# Fitting a helical minibinder to a DUF1579 protein

The site on this DUF1579 domain-containing protein, from the Terrabacteria group, posed a mixed chemical problem. A binder had to cover nonpolar side chains on strands and proline-rich loops while accommodating the charged and polar groups among them. Structures and outcomes alike were computed, with prediction rather than an assay deciding each comparison.

Target sequence: MDQPTAEEALRRLEPLVGEWSLEASGPDGLPWPGNARATIEWHDSGAHLIERSTVDMPESPGGDGGDTAPPSSGNAISIMGCDAANDTYVRLHSDERGICRVYQMSIDEREWKLWREGEPFPQRFTATISEDGNTITGHWVHKTPDGQWETDIREVFRRVT

Starting binder: MRKFESAEEEYEAYKEEAREYSRVNRRYLANGGEDEEDERELREAIEEFAEFAFYPALGAGPAAN

Computed backbone of the complex, before any changes:
């Protein structure tokens, strides 16, 4: 028994399923404004996860009555699946800016990792999943032009329900 | 939407806007939310940061090449 079946590989994704609120901060600990929410669910086929996310921006103070909410809601869709024959996982990310990026991924009950080596802005994400499965705490690093990996964003996912 | 010449430039602008929002918001609240100039500055900071709203929540990084 050398490789998982597709069903076994897909089951490893289960810790990500749910509704999540996301808090983010910069490397200096300063909270980023706004909050995100994400829903991660199995596609009806059972063959991959669909993530839908949005960002809630702070309300503007005061007003002239004609001013509206900020123009962007931050909508994005990601698809996560596996290539069981190669024991690998993939996350396809697409958002309203018109970008579409593919990340390599690994996942088990304790850790969730994403990485993309392509220029520009190579990135890596490392996170720990809490024992009760309700909190995912992680951070992103990116490769600077001089070849150093620097932490840029820290994130905490908290299961909503 | 702002245009950037590189991903690094976009990322630095993103960090700057988030920090500026935080600074302005703290001052607005510290002054009781009644100063009209603070109110205007906070409104502007929110509008400028909104162009980067995708970045921290999505982990996708800059759109520029």
């Amino acid at each position: 028994m050398d490789q998982p079946t597709a069903e076994e590989a897909l089951r490893r994704l289960e810790p990500l399923v749910g509704e999540w609120s996301l808090e983010a901060s910069g490397p200096d600990g300063l909270p980023w404004p706004g909050n995100a929410r994400a829903t991660i669910e199995w596609h009806d086929s059972g063959a991959h996860l669909i993530e839908r996310s949005t960002v809630d921006m702070p309300e503007s103070p005061g007003g002239d009555g004609g001013d509206t909410a900020p123009p962007s809601s931050g909508n994005a869709i990601s698809i996560m699946g596996c290539d069981a024959a190669n024991d690998t996982y993939v996350r396809l990310h697409s958002d309203e800016r018109g970008i579409c990026r593919v990340y390599q991924m690994s996942i088990d009950e304790r850790e969730w990792k994403l990485w993309r080596e392509g220029e520009p802005f190579p990135q890596r994400f490392t996170a720990t999943i809490s024992e009760d499965g309700n909190t995912i705490t992680g951070h992103w690093v990116h490769k600077t032009p001089d070849g150093q990996w620097e932490t840029d964003i820290r994130e905490v996912f908290r299961r909503v329900t | 939407m702002r245009k950037f010449e590189s991903a690094e430039e976009e990322y630095e602008a993103y960090k700057e806007e988030a920090r500026e929002y935080s600074r302005v918001n703290r001052r607005y609240l510290a002054n009781g939310g009644e100063d009209e100039e603070d109110e205007r500055e906070l409104r502007e900071a929110i509008e400028e940061f909104a162009e980067f709203a995708f970045y921290p929540a999505l982990g996708a990084g800059p759109a520029a090449n």

The 65-residue binder had two helices and a tail. At each step a script made substitutions in the best design so far, called the reference.

## Step 1: Tyr11 to Arg, Phe49 to Tyr, Ala50 to Val

Binder Tyr11 lay against target Phe121, His142 and Asp152, Phe49 against target Trp32, Pro33 and Met57, and Ala50 against target Met57 and Pro70. Judged against the reference, the variant's predicted hold was far looser. It could not be placed reliably, so no contacts explained the loss.

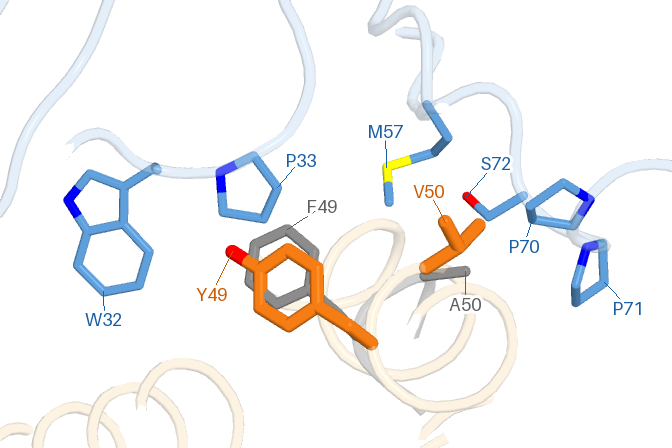
Phe49 to Tyr and Ala50 to Val, overlaid on the earlier pose (old side chains gray, new orange), near target Trp32, Met57 and Pro70 (blue). These views use one predicted model apiece and draw its polar contacts as dashes; the text follows the consensus of the predictions, so the two can differ.

## Step 2: Asn25 to Tyr, Glu51 to Pro, Ala57 to Ile

Binder Asn25 and Glu51 had no lasting contacts, while Ala57, late in the second helix, grazed target Leu22, Ala36, Val55 and Glu155. The combination was computed to enhance affinity and became the reference. Ile57 packed against target Ser53, Val55 and Ala76, while Tyr25 and Pro51 remained unengaged. Better filling of the strand surface was a plausible cause, though untested alone.

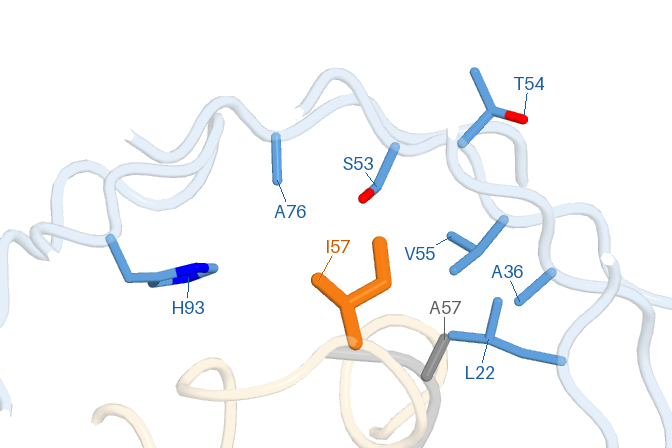
Ala57 to Ile, with target Ser53, Val55 and Ala76.

## Step 3: Tyr21 to Met, Tyr55 to Lys

Binder Tyr21, on the first helix, touched target Pro33, and Tyr55, on the second, touched target Ile153. The pair greatly weakened predicted binding. No dependable pose emerged, and losing either ring might have been responsible.

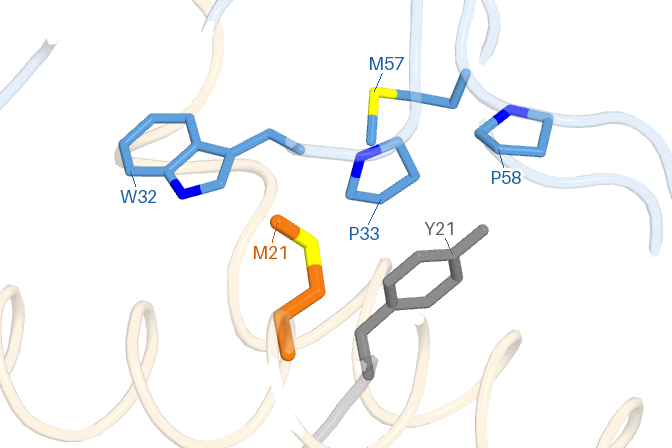
Tyr21 to Met, with target Trp32 and Pro33.

## Step 4: Lys15 to Thr, Tyr21 to Arg

Binder Lys15 and Tyr21 rested on target Pro27 and Pro33, respectively. The modelled hold was far looser than the reference's, and the placement uncertain. This second loss involving Tyr21 suggested that its ring suited the proline-rich loop, although neither step isolated it.

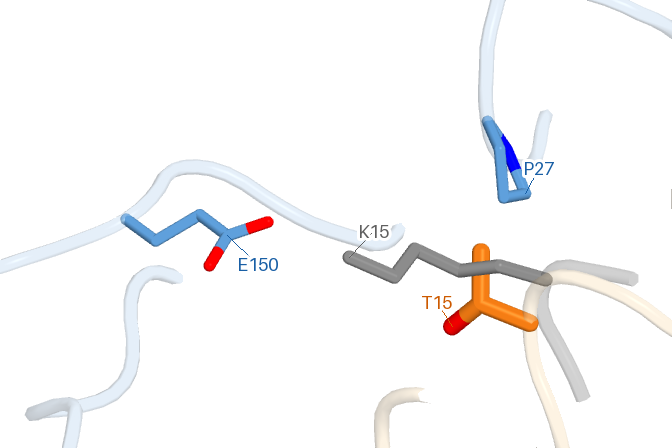
Lys15 to Thr, overlaid on the earlier pose, with target Pro27 and Glu150.

## Step 5: Ile46 to Asn, Ala60 to Ser, Asn65 to Met

Binder Ile46 leaned on target Pro58. In the tail, Ala60's backbone hydrogen-bonded to target Arg97, and Asn65 brushed target Pro120. The set was predicted to reduce affinity. Both tail contacts persisted, while Asn46 hydrogen-bonded to the target's Pro58 backbone, perhaps a poor exchange for nonpolar packing.

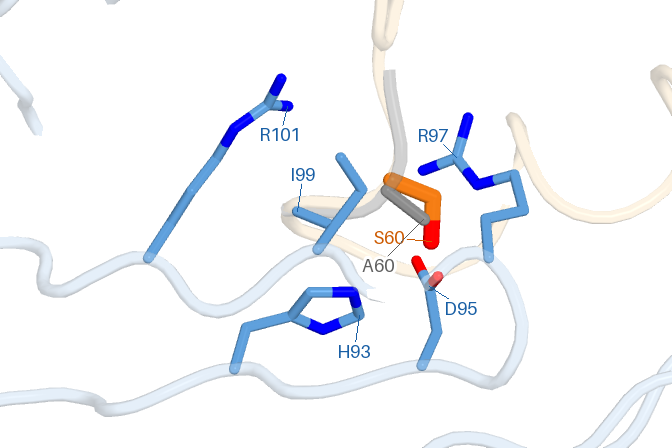
Ala60 to Ser, with target His93, Arg97 and Arg101.

## Step 6: Tyr14 to Asn, Phe52 to Val, Ala60 to Trp

Binder Tyr14 contacted target Pro27, Trp32 and Ile153, Phe52 skimmed that same tryptophan, and Ala60 bonded to target Arg97. These substitutions weakened computed binding. Asn14 scarcely reached target Trp32, Val52 had no steady partner, and Trp60 lost the backbone bond. Reduced packing or a crowded tail could have explained it.

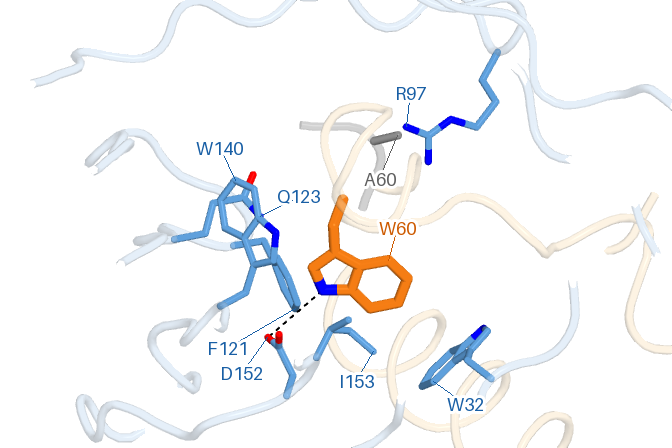
Ala60 to Trp, with target Arg97, Phe121 and Trp140.

## Step 7: Ala18 to Glu

Binder Ala18, midway along the first helix, had no persistent target contact. With glutamate the predicted hold was far firmer, and this variant became the reference. The binder shifted: Glu18 and Tyr21 met target Trp32, Tyr21 hydrogen-bonded to the target's Pro31 backbone, and Tyr25 reached target Leu30. Binder Arg19 lost its salt bridge to target Asp28. The gain probably reflected this broader reseating along the loop.

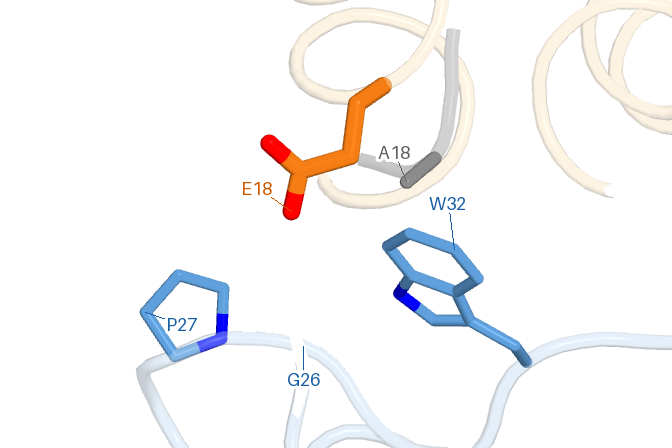
Ala18 to Glu, with target Gly26, Pro27 and Trp32.

## Step 8: Phe54 to Ile

Binder Phe54, in the second helix, covered target Val55, Met57 and Ser72 through Gly74. The substitution was affinity-enhancing in the prediction and was carried forward. Ile54 retained target Met57, Ser72 and Ser73. Despite its smaller footprint, a compact branched side chain apparently fitted better than a ring.

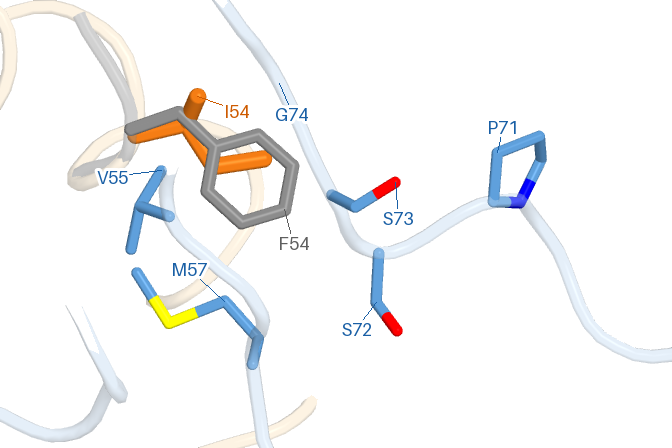
Phe54 to Ile, with target Val55, Met57 and Ser73.

## Step 9: Glu47 to Arg

Binder Glu47 hydrogen-bonded to target Ser60. Reversing its charge left predicted binding essentially unchanged, and the reference stood. Arg47 settled on target Pro61 as binder Arg43 left it, probably an even trade.

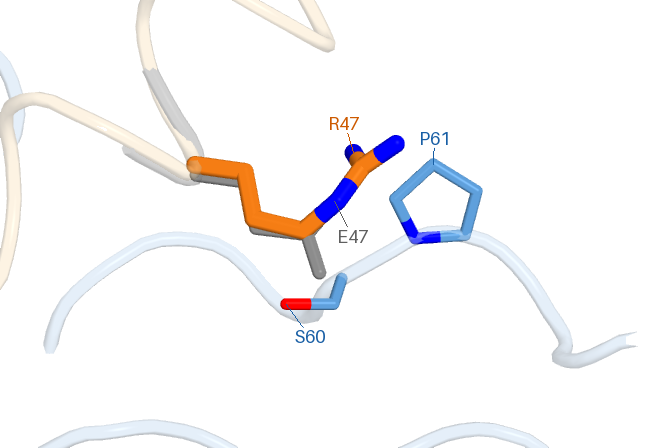
Glu47 to Arg, with target Ser60 and Pro61.

## Step 10: Ala7 to Gln, Tyr55 to Leu

Binder Ala7 touched target Pro120, while Tyr55 lay along target Asp95, Glu96 and Arg97, hydrogen-bonding to the glutamate. Against the reference, the computed hold was far looser. Gln7 preserved the proline contact, but Leu55 kept only target Arg97. Leucine offers neither a flat ring nor a hydroxyl to this polar patch, making it the likelier cause.

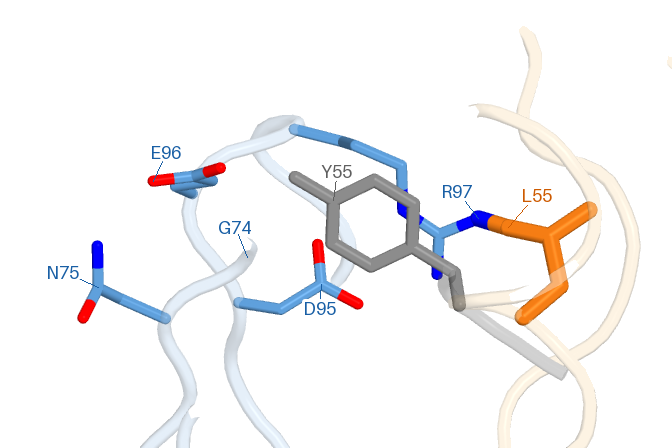
Tyr55 to Leu, with target Asp95, Glu96 and Arg97.

## Step 11: Tyr14 to Lys, Pro56 to Tyr

Both binder residues touched target Trp32, and Tyr14 also packed against and hydrogen-bonded to target Asp152. The pair raised predicted affinity and entered the reference. Lys14 stayed on the tryptophan and bonded to the aspartate's backbone, while Tyr56 spanned target Trp32, Asp152 and Ile153. Binder Tyr11 and Glu18 gained hydrogen bonds to target Glu150 and Trp32, respectively. The broader ring at position 56 may have helped, but the substitutions were not separated.

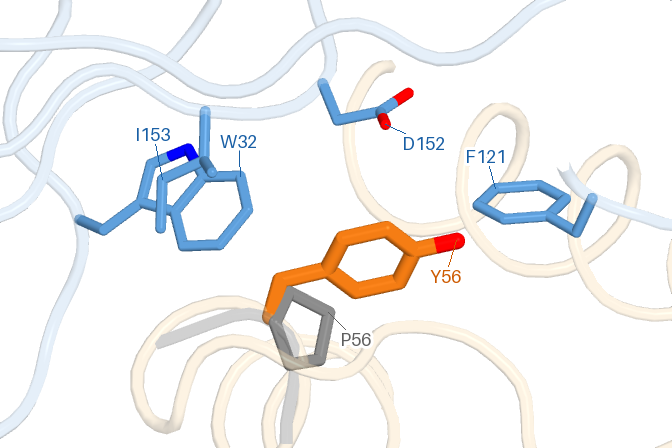
Pro56 to Tyr, with target Trp32, Asp152 and Ile153.

## Step 12: Ala7 to Trp

Binder Ala7, early in the first helix, sat against target Pro120 and Phe121. Tryptophan left modelled binding about the same and was not kept. It additionally reached target His142 and Pro145, but binder Glu8, Tyr11 and Lys14 gave up contacts, possibly cancelling the benefit.

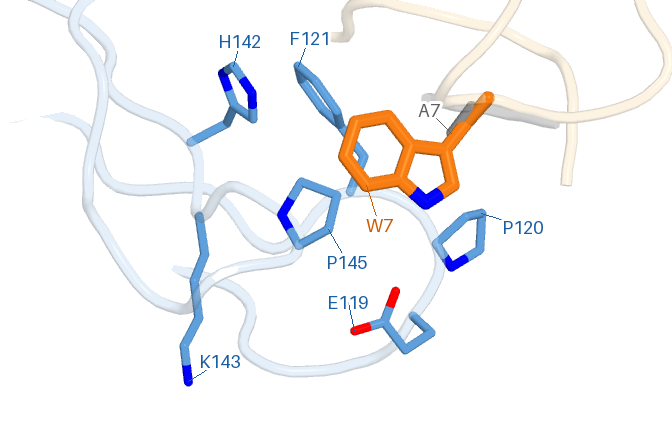
Ala7 to Trp, with target Pro120, Phe121, His142 and Pro145.

## Step 13: Met1 to Phe

The binder's terminal Met1 touched target Arg97. The variant's predicted hold was neither appreciably firmer nor looser, so methionine stayed. Phe1 found no stable partner, suggesting that the original contact contributed little.

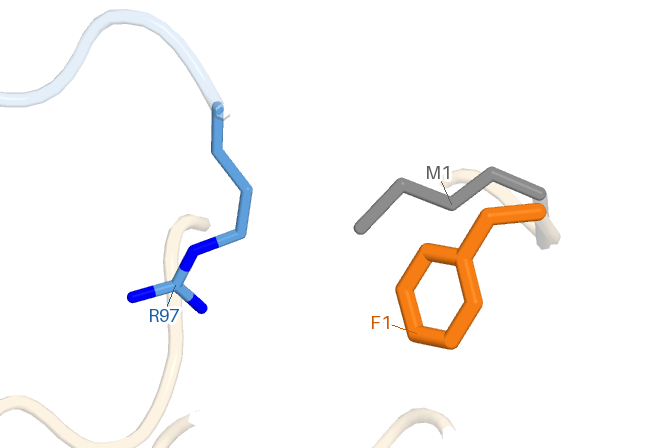
Met1 to Phe, with target Arg97.

## Step 14: Leu58 to Met, Gly59 to Ala, Ala63 to Ser

Binder Leu58 bridged target strands at Ser53 through Val55 and Gly74 through Ala76. Gly59's backbone bonded to target Tyr103, and Ala63 touched target Arg97 and Ile99. The combination reduced computed affinity. Met58 no longer reached target Ser53 or Thr54, Ala59 added target Trp140, and Ser63 kept the same partners. Binder Ala60 lost its backbone bond to target Gln123. Poorer strand coverage or a displaced tail seemed plausible.

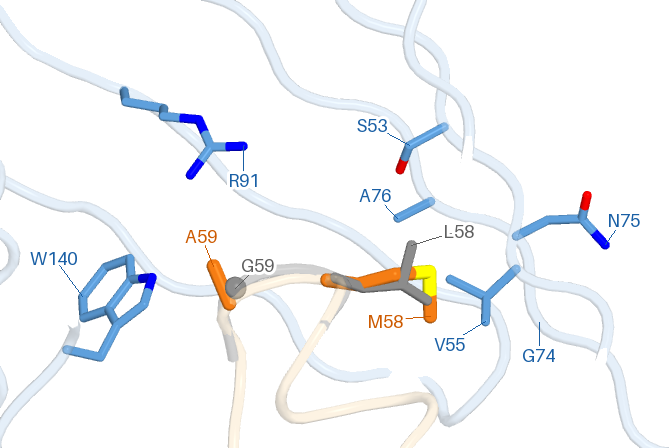
Leu58 to Met and Gly59 to Ala, with target Ser53, Val55, Ala76 and Trp140.

## Step 15: Tyr25 to Asn, Ile57 to Pro

Binder Tyr25 covered target Leu30 and Pro31, and Ile57 now nestled among target Ala24, Trp32, Val55 and Ile153. The substitutions sharply weakened predicted binding, leaving no trustworthy pose. Both removed nonpolar surface, and proline, lacking a backbone amide hydrogen, may also have distorted the helix end.

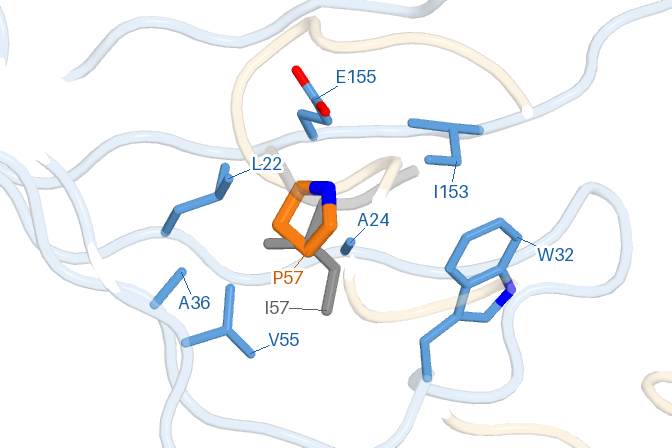
Ile57 to Pro, with target Ala24, Trp32, Val55 and Ile153.

## Step 16: Lys15 to Ile, Phe49 to Tyr

Binder Lys15 lightly contacted target Glu150, while Phe49 pressed against target Trp32 and Pro33. The modelled hold was far looser than the reference's. Ile15 was unengaged, Tyr49 kept only the tryptophan, and binder Lys14 lost its contacts. Tyr49 also featured in step 1, hinting that a hydroxyl suited this nonpolar spot poorly, though it was never tried alone.

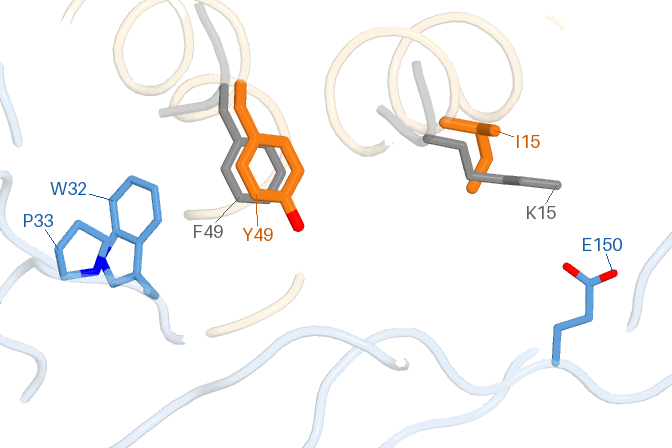
Phe49 to Tyr and Lys15 to Ile, with target Trp32, Pro33 and Glu150.

## Step 17: Ala50 to Met

Binder Ala50 faced target Met57. The substitution was predicted to be roughly affinity-neutral and was not adopted. Met50 added target Pro33, but binder Ile54 lost target Met57, as if the neighbours competed for one surface.

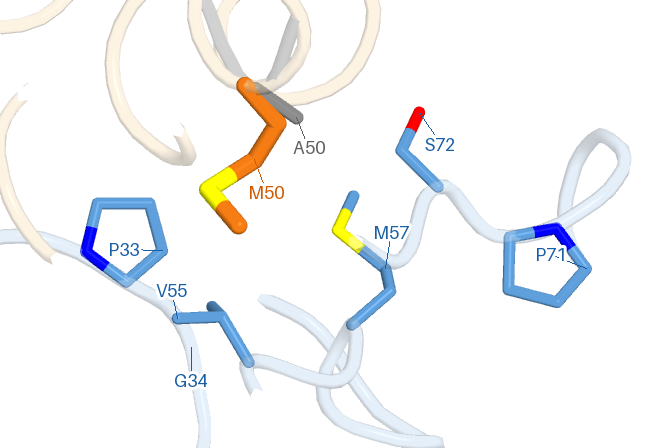
Ala50 to Met, with target Pro33 and Met57.

## Step 18: Glu8 to Asp, Glu18 to Ser, Val24 to Ala

Binder Glu8 touched target Pro145, Glu18 packed against and hydrogen-bonded to target Trp32, and Val24 had no regular partner. The set left computed binding about unchanged, and the reference remained. Asp8 kept its contact, Ala24 stayed free, and Ser18 only grazed the tryptophan. Despite step 7, Glu18's own contacts thus appeared dispensable by this stage.

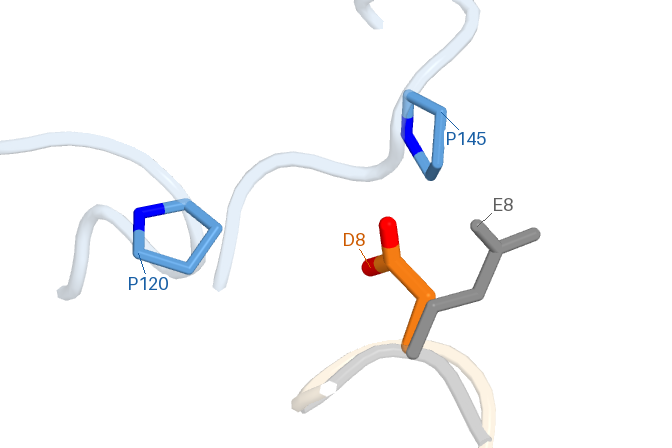
Glu8 to Asp, with target Pro120 and Pro145.

## Step 19: Ile54 to Phe, Gly61 to Ser

Binder Ile54 contacted target Val55, Met57 and Ser73, and Gly61's backbone bonded to target Arg97. Compared with the reference, the predicted hold was far looser. Phe54 added target Ser72, and Ser61 bonded to target Arg97 and Gln123, but binder Ile46, Tyr56 and Ile57 lost packing. A ring unseating its neighbours would fit step 8, although serine might also have strained the tail.

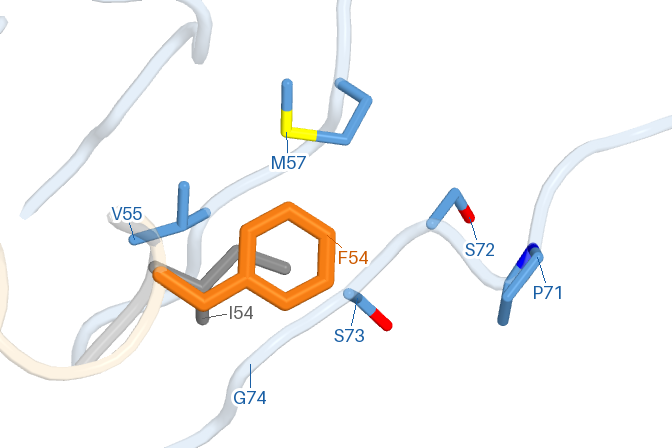
Ile54 to Phe, with target Val55, Met57, Ser72 and Ser73.

## The final design

The best design came from step 11 and was predicted to bind far better than the start, with a confidently modelled interface. It carried Tyr14 to Lys, Ala18 to Glu, Asn25 to Tyr, Glu51 to Pro, Phe54 to Ile, Pro56 to Tyr and Ala57 to Ile.

Final sequence: MRKFESAEEEYEAKKEEEREYSRVYRRYLANGGEDEEDERELREAIEEFAPFAIYYILGAGPAAN

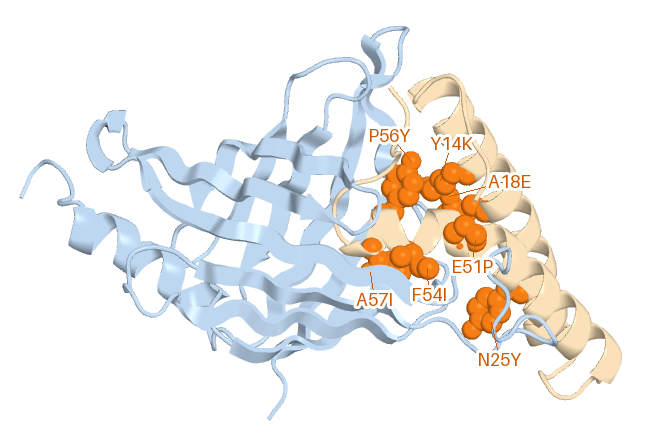
The final complex, with the target pale blue, the binder pale orange and side chains differing from the start as orange spheres.

## What the predictions favored

The predictions favored enclosing target Trp32 and its loop with aromatic binder residues: Tyr21, Tyr25, Phe49 and Tyr56. Nearby, binder position 14 kept its packing with a long side chain, tyrosine or lysine. Glutamate at 18 gave a large gain over alanine, although serine was later tolerated.

On the target's strands, they favored branched aliphatic side chains at binder positions 54, 57 and 58. Binder Tyr55 supplied a ring and a hydrogen bond to the patch around target Glu96, while small tail residues at 59 to 61 bonded through their backbones. Extra bulk at binder positions 1, 7 and 50 brought no clear benefit.

The binder changes to avoid were inferred mostly from combined substitutions: removing the ring at 21 or 55, adding a hydroxyl at 49, placing asparagine at 46 or proline at 57, restoring phenylalanine at 54, and enlarging the tail residues at 59 to 61.